# Reading an antibody interface with a Streptomyces META domain-containing protein

The starting design is an antibody Fv that sits across several strands, a loop and a helix of a META domain-containing protein from Streptomyces.

Target sequence: MSVPQPVTGVDWRVDSLTVGDTTRHAPAVARLRIDADGKAAGNLGCNQFSARVTVHGDHLTFGDLRTTRMACAPDRMDFERALSRALTTGTLLAKADDGKLTLTDGAGDRIQLSRGTPG

Starting design: VH: QVQLVQSGAEVKKPGASVKVSCKASGYTFTDSEINWMRQAPGQGLEWMGWIETEEGYTTYADKFQGRVTFTLDTSISTAYMELSRLRSDDTAVYYCARAGELGGFFLYGIDIWGQGTLVTVSS VL: DVVMTQSPLSLPVTLGQPASISCRSSQSLVFDDDDTLLHWYLQKPGQSPQLLIYLVSNRFSGVPDRFSGSGSGTDFTLKISRVEAEDVGVYYCMQLMDSPMTFGQGTKLEIK

Predicted complex (target, then binder):
């Protein structure tokens, strides 16, 4: 099983995070990019991050998450904590289609992203 | 040309407030945070906080919490810093500066500074 | 807060001679395998600070190659191979790893 379009090399804008019944709209700064060599980088809502992504079929695992330790407003910090947990909790099913990417964990929590414009 | 242009020098009495403006040009104002720093005479640089220009979220350094307010007028690409209950030790040059992308993917740093605004607080 | 400690704080130098400025941080500034979030600024007399070196060792646009940066983790050095009159000013290191952003105390470089 493979993702229908490339996940790597795209500046993904985080649109929303769904945990249980609650969907949070992402801060505009929240973004990620996965390079062909498996390095991921971006912003969690306040802090910049880098991580390693392991690909197994249509599943992704984010590991070695590192962040800056800047302080932002509480709702930004809450979003960032939730997104960080969602990215690193385990294996995520990746479905990319028509400029959208959905990452879904085993509990059904979802990160929904859309293609950003480069440059 | 990317520029931040600040309002002119101010002389204030203790207990007053001051509002410094910072007008951006040469780039899309809502793409970059605006940081505020100050420098007392003969002293080093001190970070006061920042404002996100897209949504207006603010973060203030603890030392200034409760006395400083950052605001925006995005229609004229301008950020403002207001400092209240001025004391003589608030005499300083106040700088605005933008965060720009420096080399790493989403690795930002301060790349462009305003010219500074001297605020003098004296009895 | 991350404390940035510069030495020396005053640096008189003979024109044409090398100069070296030390910066030590109270915490590691390593972000990941590739990047360490330590920057250097120069504030010339009567001017605002300007970016000189970013991410430890990268010269910002227009900065002469006589300026170089090095270091790792918590210990950093800015070097000028041959000081010129235009290099006079105050040099600051700055970290962007932890809130609040913090600067070193500054090193005032002067010509003897």
């Amino acid at each position: 099983m493979s993702v229908p379009q490339p996940v790597t090399g795209v500046d993904w804008r985080v649109d929303s995070l769904t945990v249980g019944d609650t969907t949070r709209h992402a801060p505009a700064v929240a973004r990620l990019r996965i390079d062909a060599d498996g390095k991921a980088a971006g912003n969690l809502g306040c802090n910049q991050f880098s991580a390693r992504v392991t690909v197994h079929g249509d599943h992704l695992t984010f590991g070695d998450l590192r962040t800056t330790r800047m302080a932002c407003a509480p709702d930004r910090m809450d979003f960032e904590r939730a997104l960080s947990r969602a990215l690193t909790t385990g294996t995520l099913l990746a479905k990319a289609d028509d400029g959208k990417l959905t990452l879904t964990d085993g509990a059904g929590d979802r990160i929904q992203l859309s293609r950003g414009t480069p440059g | 040309q990317v520029q931040l242009v600040q309002s002119g020098a101010e002389v204030k009495k203790p207990g007053a407030s001051v509002k410094v403006s910072c007008k951006a040009s040469g780039y899309t104002f809502t793409d970059s945070e605006i940081n505020w720093m100050r420098q007392a005479p003969g002293q080093g640089l001190e970070w006061m906080g920042w404002i996100e220009t897209e949504e207006g979220y603010t973060t203030y350094a603890d030392k200034f919490q409760g006395r400083v307010t950052f605001t925006l007028d995005t229609s004229i690409s301008t950020a403002y810093m207001e400092l209240s209950r001025l004391r003589s030790d608030d005499t300083a040059v106040y700088y605005c500066a933008r965060a720009g992308e420096l080399g790493g993917f989403f690795l930002y740093g301060i790349d462009i500074w305003g010219q500074g605004t001297l605020v003098t607080v004296s009895s | 807060d991350v404390v940035m400690t510069q030495s020396p704080l005053s640096l008189p130098v003979t024109l044409g001679q090398p100069a070296s400025i030390s910066c030590r941080s109270s915490q590691s500034l390593v972000f990941d395998d590739d990047d360490t979030l330590l920057h250097w600024y120069l504030q010339k007399p009567g001017q605002s600070p300007q970016l000189l070196i970013y991410l430890v060792s990268n010269r910002f646009s227009g900065v002469p190659d006589r300026f170089s940066g090095s270091g790792s983790g918590t210990d950093f050095t800015l070097k000028i191979s041959r000081v010129e009159a235009e290099d006079v000013g105050v040099y600051y290191c700055m970290q962007l790893m932890d809130s609040p952003m913090t600067f070193g105390q500054g090193t005032k470089l002067e010509i003897k």

HC and LC mark the binder's heavy and light chains, each numbered sequentially rather than by an antibody scheme. CDR-H2 faces target Cys72, Asp75 and Arg76, while CDR-H3 lays phenylalanines around target Ala41. CDR-L1 covers target Gln48 to Ser50 and reaches Lys39, and CDR-L3 makes backbone hydrogen bonds with target Arg69.

Every structure and outcome here reflects a computational model's view of the interface, not a laboratory measurement. Each design is built from, and compared with, the best one so far, called the baseline.

## 1. HC Tyr57His and LC Asp98Ile

HC Tyr57 rests against target Asp75 and Arg76, hydrogen bonding to the former, and LC Asp98 forms a salt bridge with target Arg69. What happens with histidine and isoleucine in their places?

Prediction: Computed binding is about the same, and the baseline stays. The histidine keeps the hydrogen bond and touches target Ala73, while the isoleucine still lies against Arg69. A new salt bridge from HC Glu33 to target Arg76 may offset the lost one.

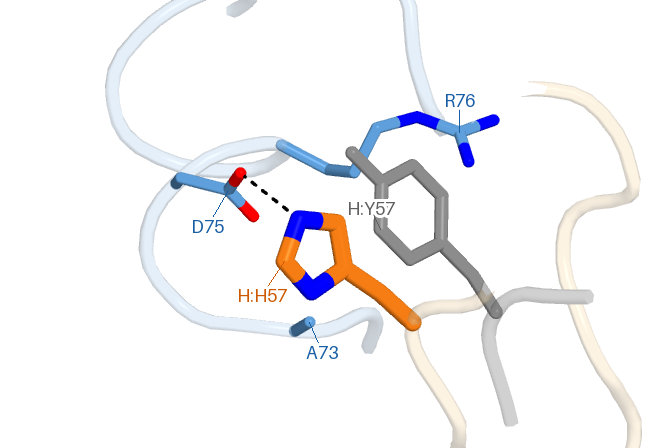
HC Tyr57His near target Ala73, Asp75 and Arg76, with the old side chain gray, the new one orange and target residues blue. Only one of the repeated predictions is pictured each time, with dashes for its possible hydrogen bonds; the text follows the consensus of the predictions, so the two can differ.

## 2. LC Phe31Tyr and LC Asp32Tyr

LC Phe31 nestles among target Gln48, Phe49, Ser50, Thr67 and Thr68. LC Asp32 pairs with target Lys39 and hydrogen bonds to Ser50. How do two tyrosines fare here?

Prediction: The modelled interaction gets much weaker, and no reliable binding pose emerges. The added hydroxyl at LC 31 may crowd the site, and tyrosine at LC 32 cannot form a salt bridge. Either could be responsible.

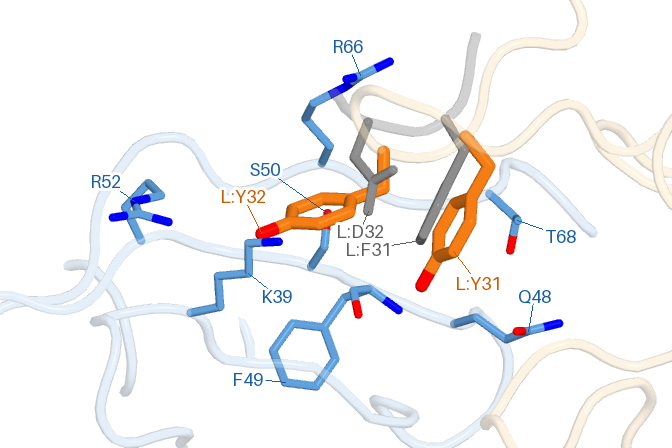
LC Phe31Tyr and LC Asp32Tyr near target Lys39, Gln48, Phe49, Ser50 and Thr68.

## 3. LC Phe31Glu

What if only the LC Phe31 ring, lying between target Phe49, Thr68 and their neighbours, gives way to glutamate?

Prediction: Predicted affinity decreases sharply, and the binder cannot be placed with confidence. A flexible, charged side chain probably covers this patch poorly and is costly to shield from water.

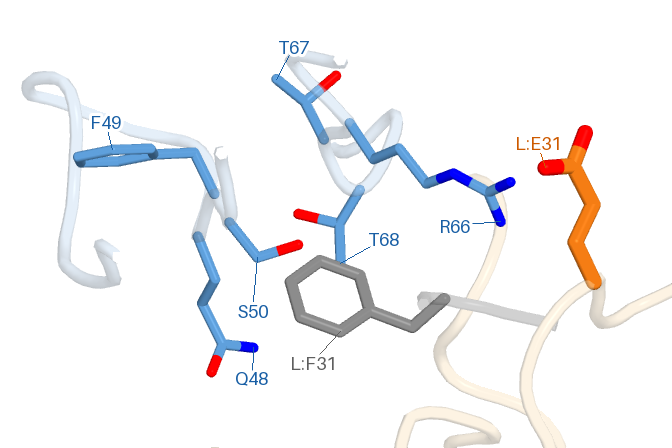
LC Phe31Glu laid onto the baseline pose, near target Gln48, Phe49, Ser50, Thr67 and Thr68.

## 4. HC Glu33Gly

HC Glu33, in CDR-H1, has no consistent contact with the target in the baseline. What does removing its side chain do?

Prediction: Computed binding goes up greatly, and this becomes the baseline. The glycine makes no steady contact either, but CDR-H2 gains some. HC Glu52 meets target Val29 while giving up its salt bridge to Arg76, HC Glu54 pairs with target Arg13, and HC Glu55 hydrogen bonds to the backbone of target Ala28. The effect seems indirect: removing bulk and negative charge may let the acidic loop next door settle differently.

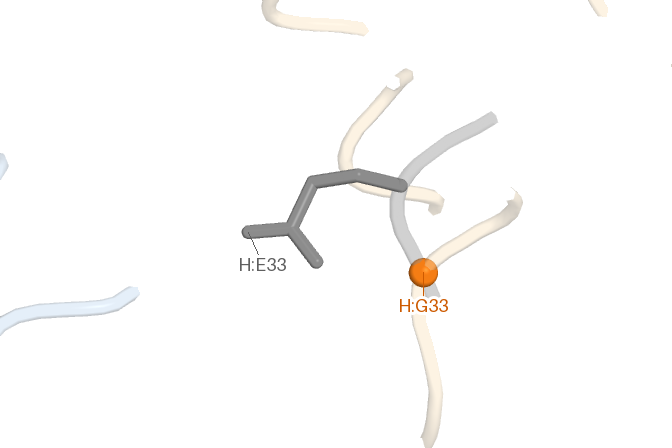
HC Glu33Gly, with no target residue close enough to draw.

## 5. LC Leu37Glu and LC Asp98Phe

LC Leu37 grazes target Thr68, and LC Asp98 lies against target Arg69. What follows when the first gains a charge and the second becomes aromatic?

Prediction: The pair is predicted to impair binding severely, leaving no dependable pose. Since LC 98 accepted a hydrophobic residue in design 1, suspicion leans toward the charge at LC 37, although the larger phenylalanine could also be at fault.

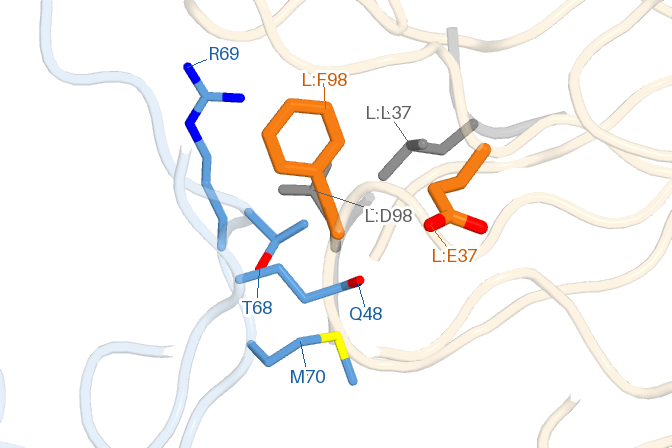
LC Leu37Glu and LC Asp98Phe laid onto the baseline pose, near target Gln48, Thr68, Arg69 and Met70.

## 6. LC Phe31His

LC Phe31 still spans target Gln48 to Ser50, Thr67 and Thr68. How does a different ring, histidine, compare?

Prediction: Computed binding goes down steeply. Histidine keeps target Gln48, Phe49 and Thr67 but loses Ser50 and Thr68. Its smaller, more polar ring apparently fills the site less well.

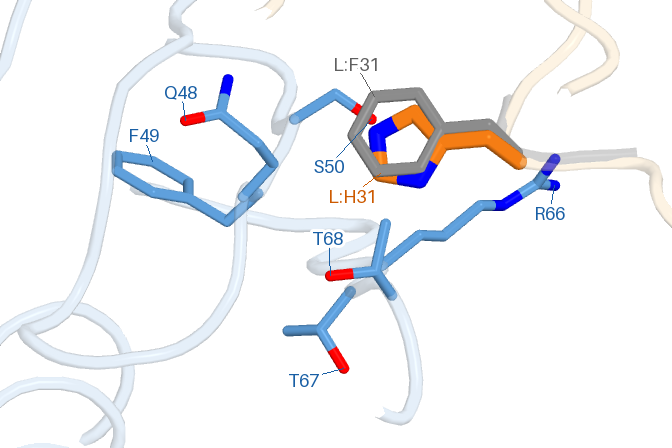
LC Phe31His near target Gln48, Phe49, Ser50, Thr67 and Thr68.

## 7. HC Glu55Lys

HC Glu55 forms a salt bridge with target Arg76 and a hydrogen bond to the backbone of target Ala28. What does reversing its charge do?

Prediction: The modelled interaction becomes far weaker. Lysine loses both bonds and only brushes Arg76, probably because the positive charges repel. HC Glu52 regains its salt bridge to that arginine, but this does not make up the loss.

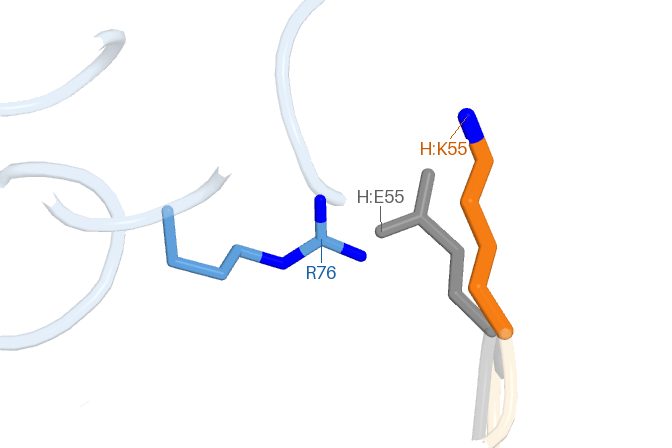
HC Glu55Lys near target Arg76, with the old binder laid onto the new pose.

## 8. HC Phe105Glu and HC Phe106Asn

In CDR-H3, HC Phe105 rests on target Ala41, and HC Phe106 on target Arg31 and Gly42. With arginines nearby, how do an acid and an amide fare?

Prediction: There is a large decrease in predicted affinity. The glutamate finds no lasting partner, and the asparagine merely skims target Gln48. Lost nonpolar packing is the likely cause, though neither substitution is tested alone.

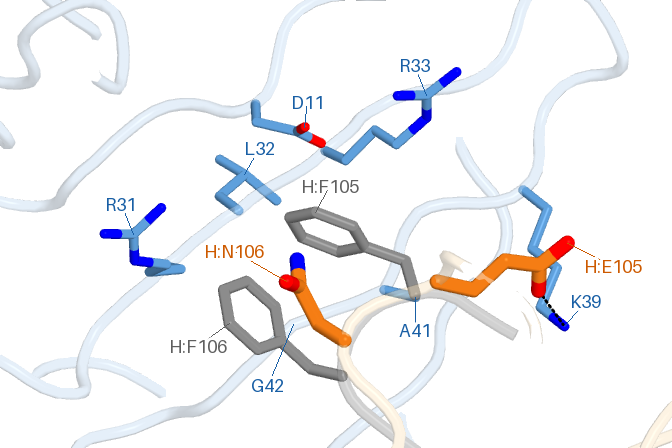
HC Phe105Glu and HC Phe106Asn near target Arg31, Arg33, Ala41 and Gly42.

## 9. HC Glu55Asp and LC Asp33Glu

HC Glu55 engages target Ala28 and Arg76, while LC Asp33 sits near the like charge of target Asp64. What comes of shortening one acid and lengthening the other?

Prediction: The pair is predicted to improve binding and is carried forward as the baseline. HC Asp55 lets go of target Ala28 but keeps the salt bridge with Arg76, which HC Glu52 now also pairs with. LC Glu33 lightly touches target Arg52, HC Trp50 gains target Met70, and HC Phe105 gains target Asp35. Better charge pairing, relief of repulsion near Asp64, or both may explain the gain.

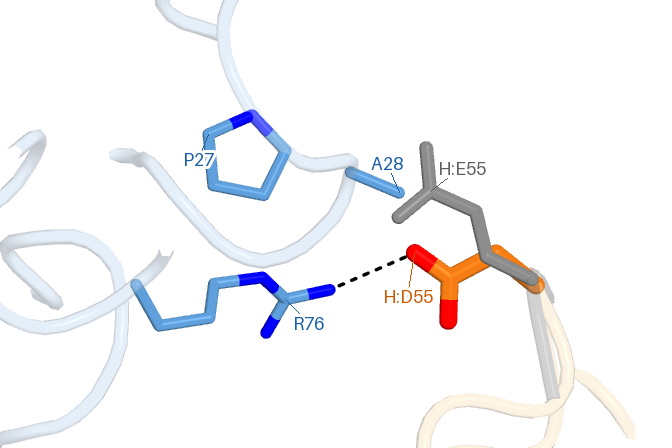
HC Glu55Asp near target Pro27, Ala28 and Arg76.

## 10. HC Phe105Asp and LC Met97Trp

HC Phe105 now covers target Arg33, Asp35 and Ala41. LC Met97 lies along target Thr68 and Arg69, with a backbone hydrogen bond to the latter. How do a small acid and a large ring change things?

Prediction: Computed binding drops a long way. The aspartate hardly reaches target Arg33 and Ala41, whereas the tryptophan keeps the backbone bond and rests on target Thr67 and Thr68. Losing the HC 105 ring looks the likelier cause, but the tryptophan may contribute.

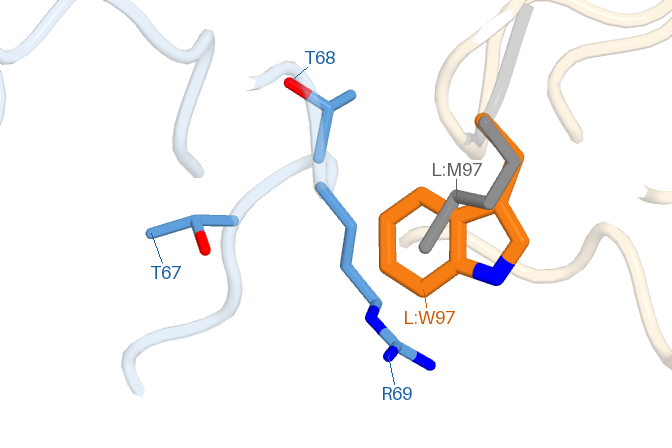
LC Met97Trp near target Thr67, Thr68 and Arg69.

## 11. HC Tyr108Ser

HC Tyr108 hydrogen bonds through its backbone to target Gln48. What happens when it shrinks to serine?

Prediction: Predicted affinity is essentially unchanged, so the baseline stands. Serine makes the same backbone bond, which suggests that the ring adds little.

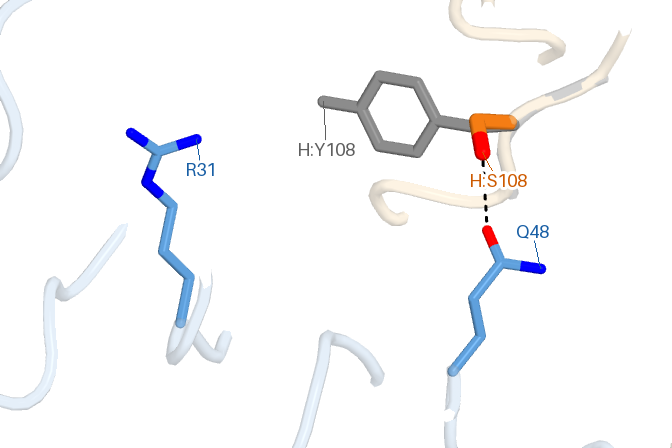
HC Tyr108Ser near target Arg31 and Gln48.

## 12. HC Asp55Gln and LC Ser99Arg

HC Asp55 pairs with target Arg76. LC Ser99 bonds backbone to backbone with target Arg69 and touches Met70 and Ala71. What do glutamine and arginine bring?

Prediction: Together they make the modelled interaction much weaker. Glutamine offers Arg76 a hydrogen bond in place of the salt bridge. LC Arg99 still touches target Met70 and Ala71 but loses the backbone bond, and HC Trp47 and HC Trp50 both lose Met70. The missing charge and the added bulk may each play a part.

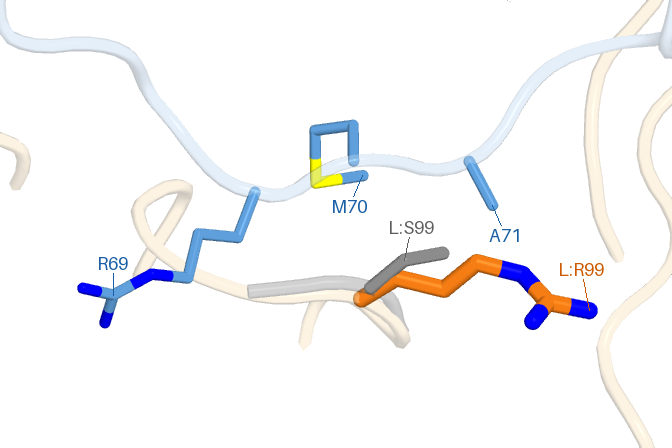
LC Ser99Arg near target Arg69, Met70 and Ala71.

## 13. HC Phe106Tyr and LC Leu37Ile

HC Phe106 contacts target Asp11, Arg31, Leu32, Arg33 and Gly42, and LC Leu37 just reaches target Thr68. What is the effect of two conservative substitutions?

Prediction: Computed binding holds about level, and neither is kept. The tyrosine shifts to target Lys39 and Ala41, hydrogen bonding to the lysine, while the isoleucine grazes Thr68 as before. The new contacts seem to be an even trade for the old.

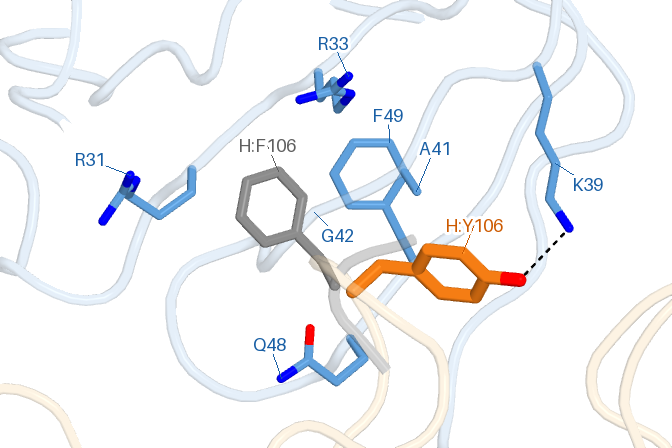
HC Phe106Tyr near target Arg31, Arg33, Lys39, Ala41 and Gly42.

## 14. LC Phe31Asp

In this baseline too, LC Phe31 sits against target Gln48 to Ser50, Thr67 and Thr68. How does aspartate do there?

Prediction: Predicted affinity falls sharply, with no trustworthy pose. As with glutamate, a charged group probably cannot replace the ring's broad nonpolar face.

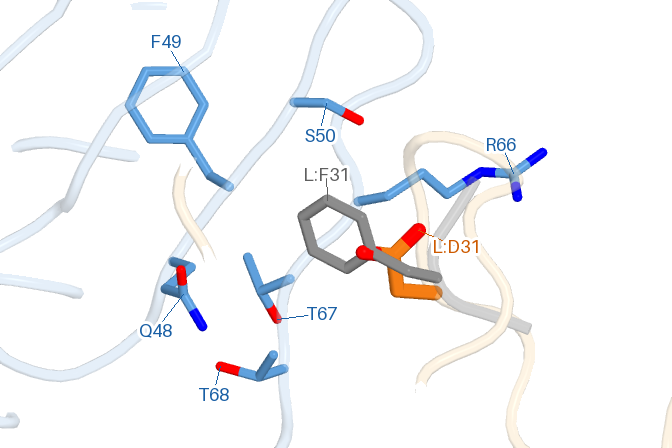
LC Phe31Asp laid onto the baseline pose, near target Gln48, Phe49, Ser50, Thr67 and Thr68.

## 15. LC Leu96Ser

LC Leu96, in CDR-L3, makes glancing contact with target Thr68 and Met70. What does a small polar residue do in its place?

Prediction: The modelled interaction stays about as strong, and the baseline is retained. Serine keeps the same faint contacts, so this side chain seems to contribute little. Elsewhere, HC Phe106 loses target Arg31 and HC Tyr108 loses its bond to target Gln48, at no evident cost.

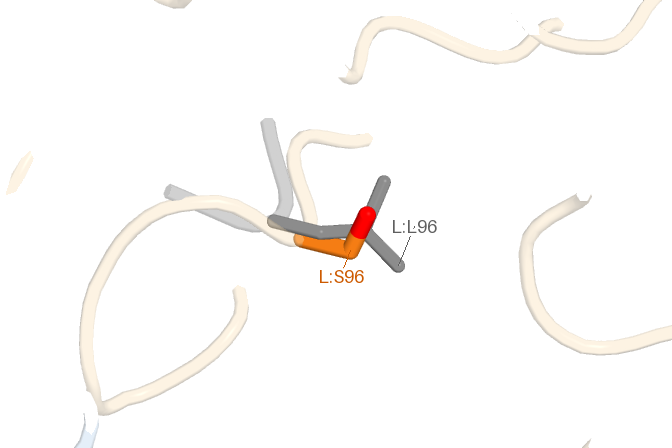
LC Leu96Ser, with no target residue close enough to draw.

## 16. HC Tyr57Glu

HC Tyr57 now leans on target Cys72 and Arg76 and hydrogen bonds to the backbone of Ala73. What does another acid beside that arginine do?

Prediction: Computed binding goes down. Glutamate touches Arg76 without forming a salt bridge and loses Cys72 and Ala73, while HC Glu52 loses its own bridge to the arginine. A ring able to hydrogen bond, like tyrosine or the histidine of design 1, seems to suit this already acidic loop better.

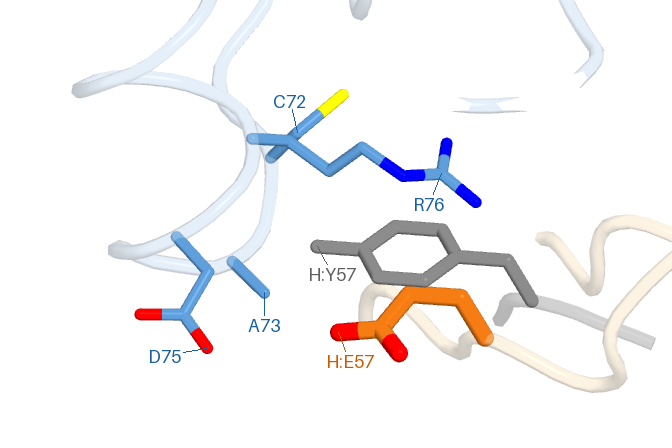
HC Tyr57Glu near target Cys72, Ala73, Asp75 and Arg76.

## 17. HC Phe106Ala

HC Phe106 spreads over target Asp11, Arg31 to Arg33 and Gly42. What happens when it is trimmed to alanine?

Prediction: Predicted affinity barely moves, and the baseline stays. Alanine only brushes target Gln48, and nearby contacts with target Asp35 and Gln48 are lost too, so the contacts do not explain the result. It does hint that the loss in design 8 owed more to HC 105.

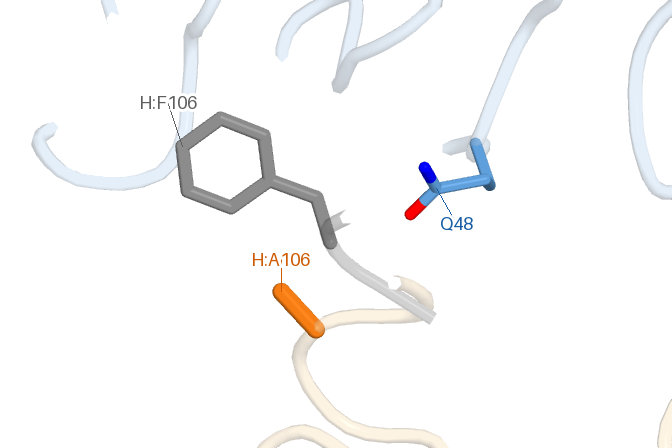
HC Phe106Ala near target Gln48, with the old binder laid onto the new pose.

## What the target favors

The best design is design 9, which carries HC Glu33Gly, HC Glu55Asp and LC Asp33Glu. Its interface is modelled with confidence, and its predicted binding is far stronger than the starting design's.

Final design: VH: QVQLVQSGAEVKKPGASVKVSCKASGYTFTDSGINWMRQAPGQGLEWMGWIETEDGYTTYADKFQGRVTFTLDTSISTAYMELSRLRSDDTAVYYCARAGELGGFFLYGIDIWGQGTLVTVSS VL: DVVMTQSPLSLPVTLGQPASISCRSSQSLVFDEDDTLLHWYLQKPGQSPQLLIYLVSNRFSGVPDRFSGSGSGTDFTLKISRVEAEDVGVYYCMQLMDSPMTFGQGTKLEIK

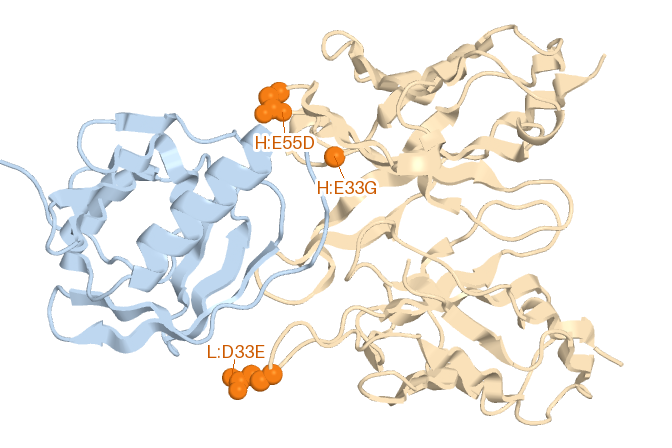
The final complex, with the target pale blue, the binder pale orange and side chains that differ from the start as orange spheres.

The predictions most clearly favor phenylalanine at LC 31, against target Gln48 to Ser50, Thr67 and Thr68. Around target Arg76, they favor an acid at HC 55 and a hydrogen-bonding ring at HC 57, with glycine at HC 33 apparently helping indirectly.

On the less certain evidence of paired substitutions, they also favor phenylalanine at HC 105, aspartate at LC 32 facing target Lys39, an aliphatic residue at LC 37, and a small residue at LC 99 that preserves the backbone bond to target Arg69. HC 106, HC 108 and LC 96 accept smaller side chains with little predicted change.

The predictions argue against acids or histidine at LC 31, lysine at HC 55, glutamate at HC 57 and probably acids at HC 105. Although this surface is rich in arginine, computed binding falls in every design that trades a contacting ring for an acid.